Side-chain preferences of a nanobody against a STAS domain protein

The target is a STAS domain-containing protein from Nocardiaceae. The nanobody (VHH) was modelled against a site made up mainly of a helix near the target's C-terminus and the loops on either side of it.

Target sequence: MNNELADPATAAIAKGDVVFIGSSAALEDARTLAGALGHRRADTVDSSIDCAVVDDDVLDGICTATQAALLVQVRALDVPVLTVHDARTRFRIAAGVLSPT

Starting nanobody: QVQLVESGGGMVQPGGSLRLSCAASGFTFSGYPMSWVRRAPGKGPEWVSTIVSSQGLTYYADSVKGRFTISRDNAKNTLYLQMNSLKPEDTALYYCARDGDNAHSEYGMGYWGQGTQVTVSS

All structures and outcomes here were predicted computationally, and none was checked by experiment. Numbering runs sequentially along each chain and follows no antibody scheme. Each candidate carried one mutation and was compared with the template, meaning the best design up to that point.

P33A, in CDR1, scored below the starting template. The proline had rested against H85, D86 and T89 on the target helix, and with alanine the nanobody could not be placed reliably. The ring may supply both a snug fit and a restraint on the loop's shape.

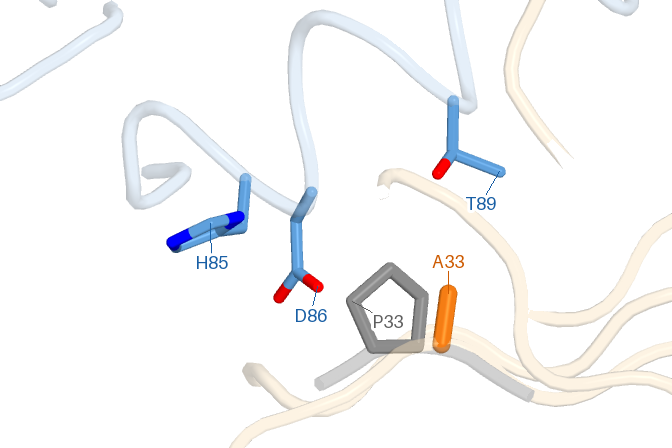
P33A is shown with the old side chain in gray, the new one in orange and target residues H85, D86 and T89 in blue. These views use one predicted model apiece and draw its polar contacts as dashes; the discussion ignores those that don't recur across predictions.

S54Y, in CDR2, was predicted to boost binding greatly. Serine had hydrogen-bonded to target D86 through both its side chain and its backbone. Tyrosine kept the backbone bond, lay against target L59, V81 and T83, and formed a hydrogen bond with target R75. The gain probably came from a ring large enough to cover a mostly nonpolar patch, tipped with a hydroxyl that could reach the arginine. This candidate became the template.

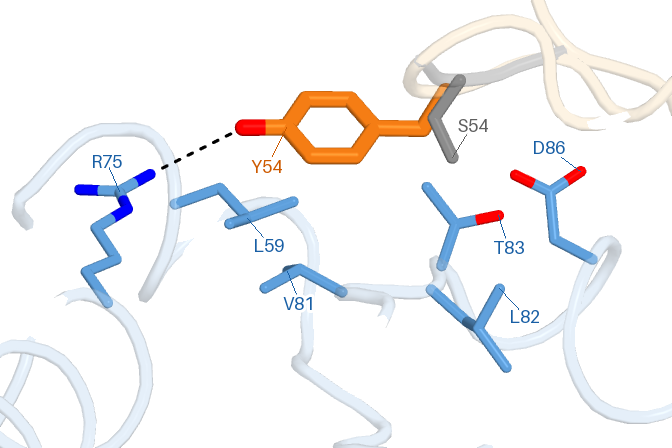
S54Y is shown with target L59, R75, V81, T83 and D86.

Y54M underperformed the new template in silico. Methionine retained the backbone bond to target D86 and touched L59, L82 and T83, but the R75 bond was gone. The pose also shifted: binder Q55 met target P80, while binder P45, Y59 and N102 lost their packing against target L98, I13 and R88, respectively. A flexible hydrophobic chain apparently could not stand in for the ring and its hydroxyl.

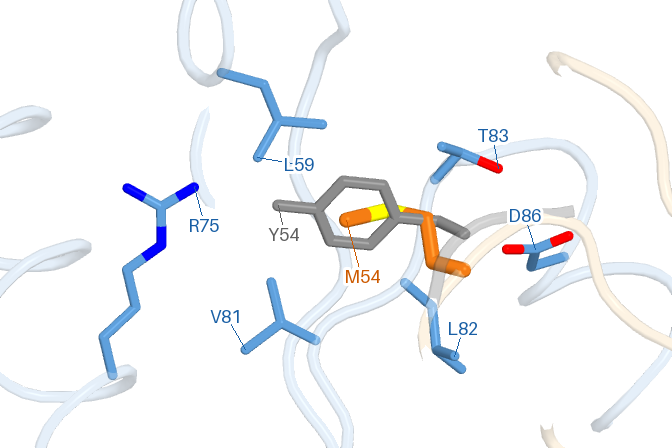
Y54M is shown among target L59, R75, V81, L82, T83 and D86.

Y59N, also in CDR2, was predicted to be strongly deleterious. The binder's tyrosine had contacted target I13 and I93 and hydrogen-bonded to target R90, whereas asparagine kept only the I93 contact. An amide can form hydrogen bonds too, but this one was probably too short to span the same partners.

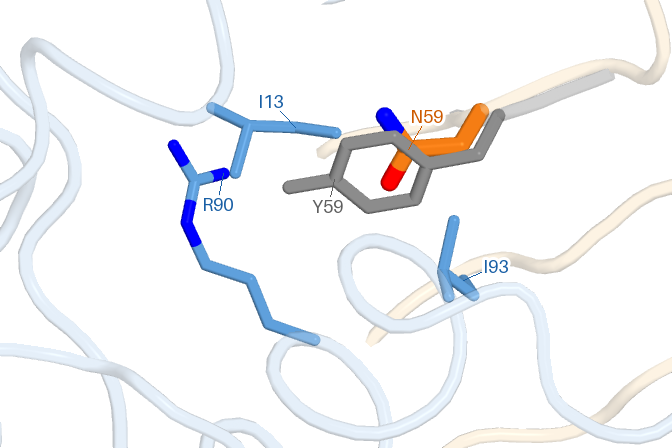
Y59N is shown beside target I13, R90 and I93.

The CDR2 mutation V52T scored above the template and was carried forward. Both valine and threonine sat against target D86, and binder Q55 gained packing against target V81. Threonine keeps valine's branched shape while replacing a methyl with a hydroxyl, which may be a better neighbour for a carboxylate, although no new hydrogen bond appeared.

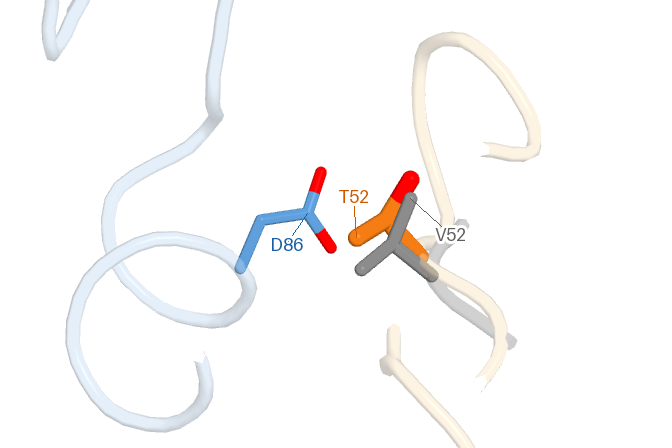
V52T is shown next to target D86.

Y59V scored far below the template, which now held T52 and Y54. Valine gave up the tyrosine's contacts with target I13, R90 and I93 and touched target L5 instead. A small nonpolar side chain has no way to hydrogen-bond to arginine, and it seemed to lack the reach for the isoleucines as well.

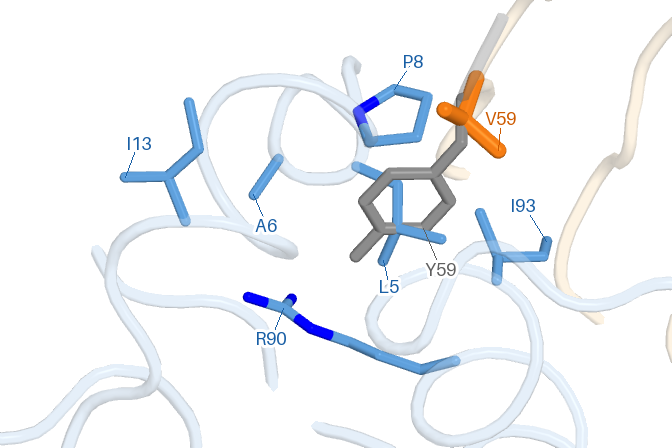
Y59V is shown with target residues including L5, I13, R90 and I93.

Y59D was predicted to diminish binding. Aspartate replaced the hydrogen bond to target R90 with a salt bridge and stayed against I93, but lost I13. Binder T52 also picked up a contact with target R90. The drop was less severe than those for asparagine and valine, suggesting that engaging the arginine partly made up for the missing ring.

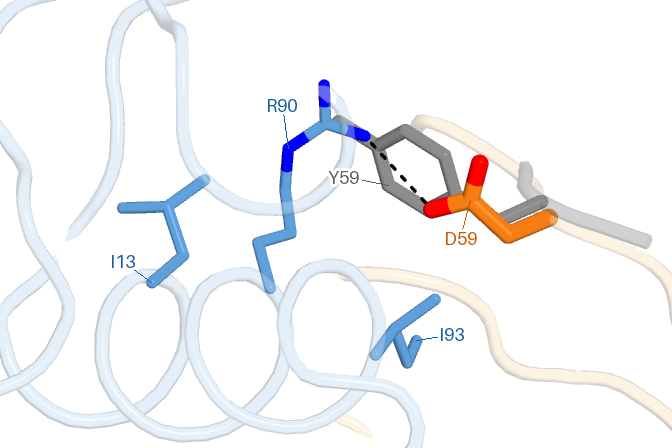
Y59D is shown alongside target I13, R90 and I93.

In CDR3, N102Q was predicted to be neutral, and the template stayed as it was. Asparagine had both touched and hydrogen-bonded to target R88. The longer glutamine still touched R88 but bonded to target D29 instead, plausibly an even trade.

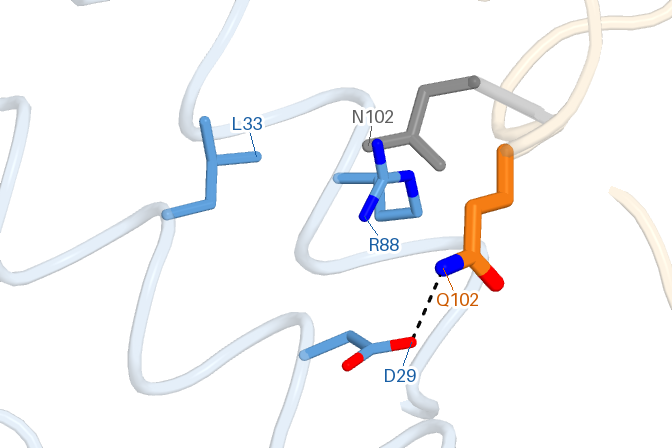
N102Q is shown with target D29, L33 and R88.

The candidate with S53Y, in CDR2, underperformed in silico. Serine had held target D86 through both backbone and side chain. Tyrosine kept the backbone bond and added contact with target T83, which apparently did not repay the loss of a small hydroxyl placed right at the carboxylate.

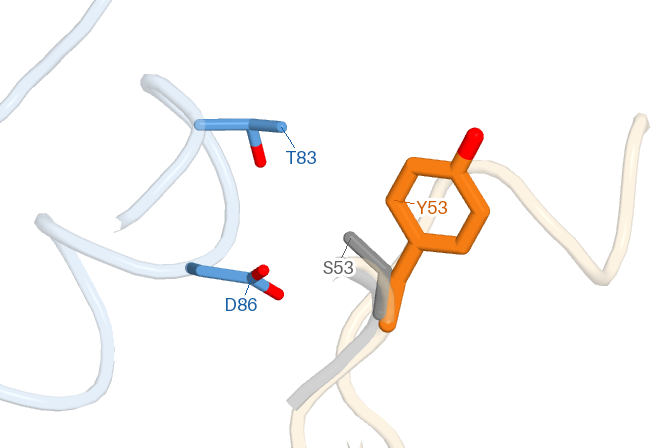
S53Y is shown beside target T83 and D86.

S53D also scored below the template. Of the serine's bonds to target D86, only the backbone one survived. Aspartate's side chain normally cannot donate a hydrogen bond, and it probably added repulsion by bringing two negative charges together.

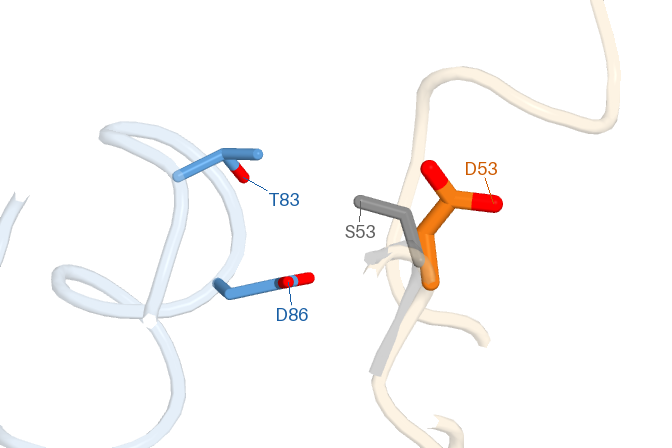
S53D is shown next to target T83 and D86.

P33D was predicted to be strongly deleterious. As with alanine, no dependable pose emerged, so the new contacts could not be read. Losing the proline's fit against target H85, D86 and T89 may explain both results, with an acid close to D86 a likely further penalty here.

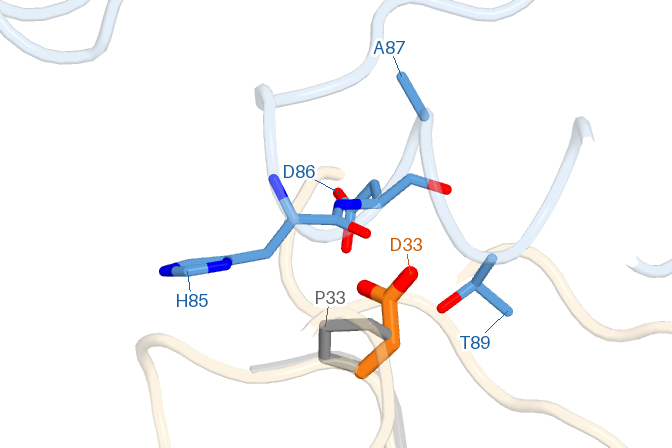
P33D is shown laid onto the earlier design's pose, with target H85, D86, A87 and T89.

M109Y, in CDR3, scored below the template. Methionine had leaned on target L98, while tyrosine only grazed L98 and P100. The flexible chain may have settled against this target loop more easily than a bulky, rigid ring could.

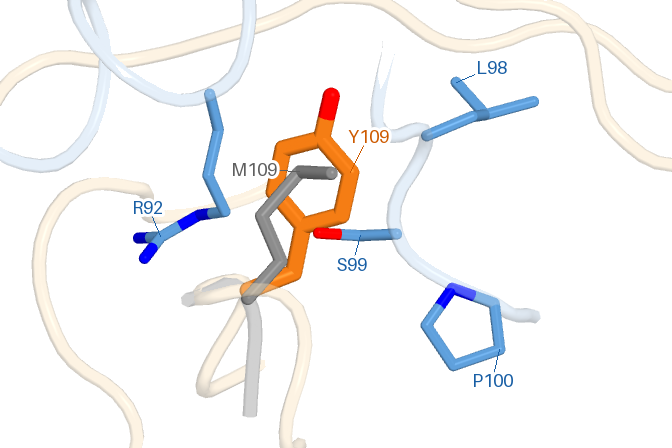
M109Y is shown with target R92, L98, S99 and P100.

N102D outperformed the template in silico and replaced it. The asparagine's hydrogen bond and packing with target R88 gave way to only a marginal contact, so the contacts did not explain the gain. Longer-range attraction between the new negative charge and the arginine is one possibility, and it would fit the lack of benefit from uncharged glutamine.

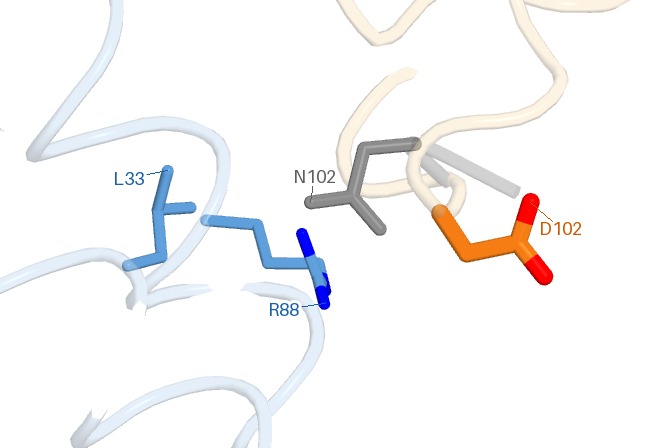
N102D is shown alongside target L33 and R88.

Y54R was predicted to diminish binding relative to the template, now carrying D102. Arginine formed salt bridges with target D56 and D60 and touched L59 and T83, but it gave up the V81 contact, the R75 hydrogen bond and the backbone bond to D86. The new charge pairs seemed to be worth less than the tyrosine's fit, perhaps because water competes well for surface charges.

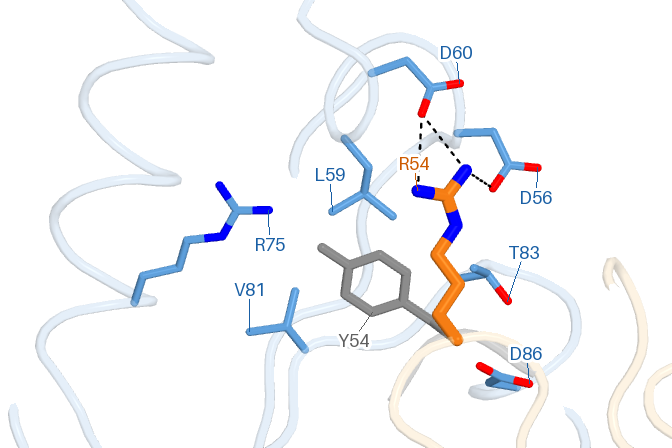
Y54R is shown among target D56, L59, D60, R75, V81, T83 and D86.

D99E, in CDR3, was predicted to be deleterious. The binder's aspartate had touched and hydrogen-bonded to target T89 and formed a salt bridge with R92. Glutamate engaged target H85 and R88 instead, one helical turn away, and the pose moved. Binder Y59 gained packing against target R90, and the backbones of binder G100 and D102 bonded to target R88. However, framework residues P45 and E46 lost their contacts with target L98 and P100, and binder W47 lost its backbone-to-backbone bond with L98. One extra methylene appeared enough to disturb distant parts of the interface.

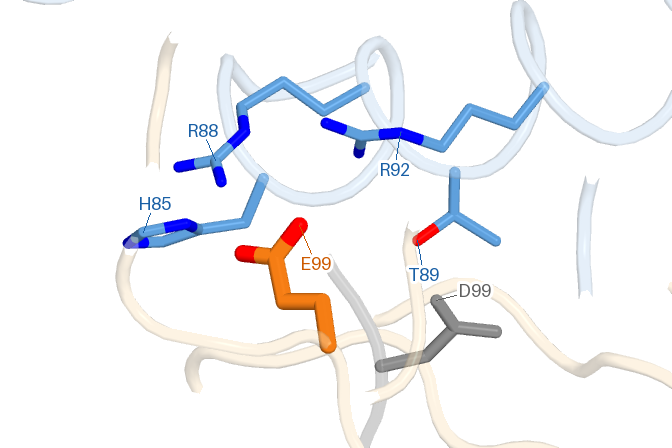
D99E is shown with target H85, R88, T89 and R92.

Y107H, also in CDR3, underperformed in silico. Histidine preserved the backbone bond to target R92 but lay against target S99, where tyrosine had covered V97 and L98. The same framework contacts, from binder P45, E46 and W47, were lost. The larger, more hydrophobic ring may have helped hold the target's C-terminal loop against the framework.

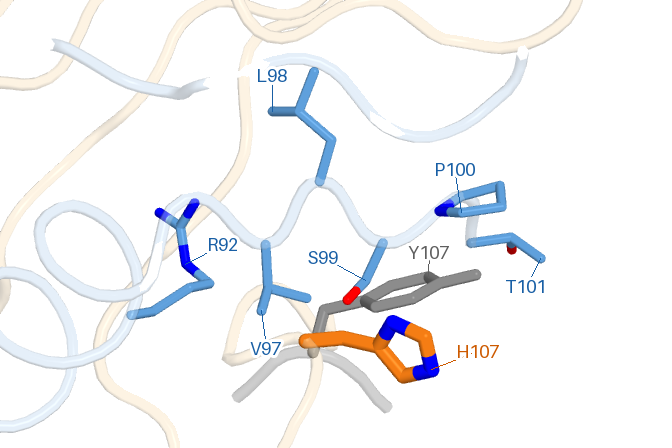
Y107H is shown with target residues including R92, V97, L98 and S99.

The best design overall combined V52T, S54Y and N102D. It scored far above the starting nanobody, and its interface was predicted with confidence.

Final nanobody: QVQLVESGGGMVQPGGSLRLSCAASGFTFSGYPMSWVRRAPGKGPEWVSTITSYQGLTYYADSVKGRFTISRDNAKNTLYLQMNSLKPEDTALYYCARDGDDAHSEYGMGYWGQGTQVTVSS

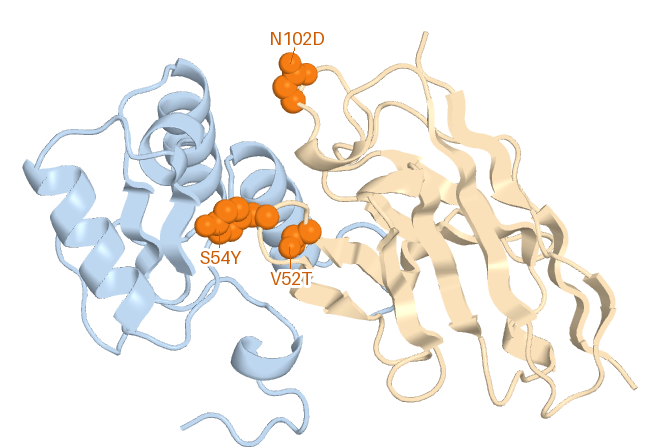
The whole final complex is shown with the target in pale blue, the binder in pale orange and the side chains that differ from the start as orange spheres.

For this target, the predictions favor compact, uncharged binder residues around target D86: proline at 33, threonine at 52 and serine at 53. They favor tyrosine at binder positions 54 and 59, where each ring covers nonpolar surface and hydrogen-bonds to an arginine. Y54 meets target L59, V81 and R75, and Y59 meets target I93 and R90. In CDR3 they favor aspartate at 99, with the reach to suit target T89 and R92, and aspartate at 102, for less certain reasons. Tyrosine at 107 and methionine at 109 are also preferred, in a pose where the framework meets target L98 and P100.

The predictions argue against an acid at binder position 33 or 53, alanine in place of P33, a bulky ring at 53 or 109, a longer acid at 99, and trading away the tyrosines at 54, 59 or 107. A new salt bridge was not enough at 54, 59 or 99, so a mutation is best judged by the contacts it gives up as well as those it adds.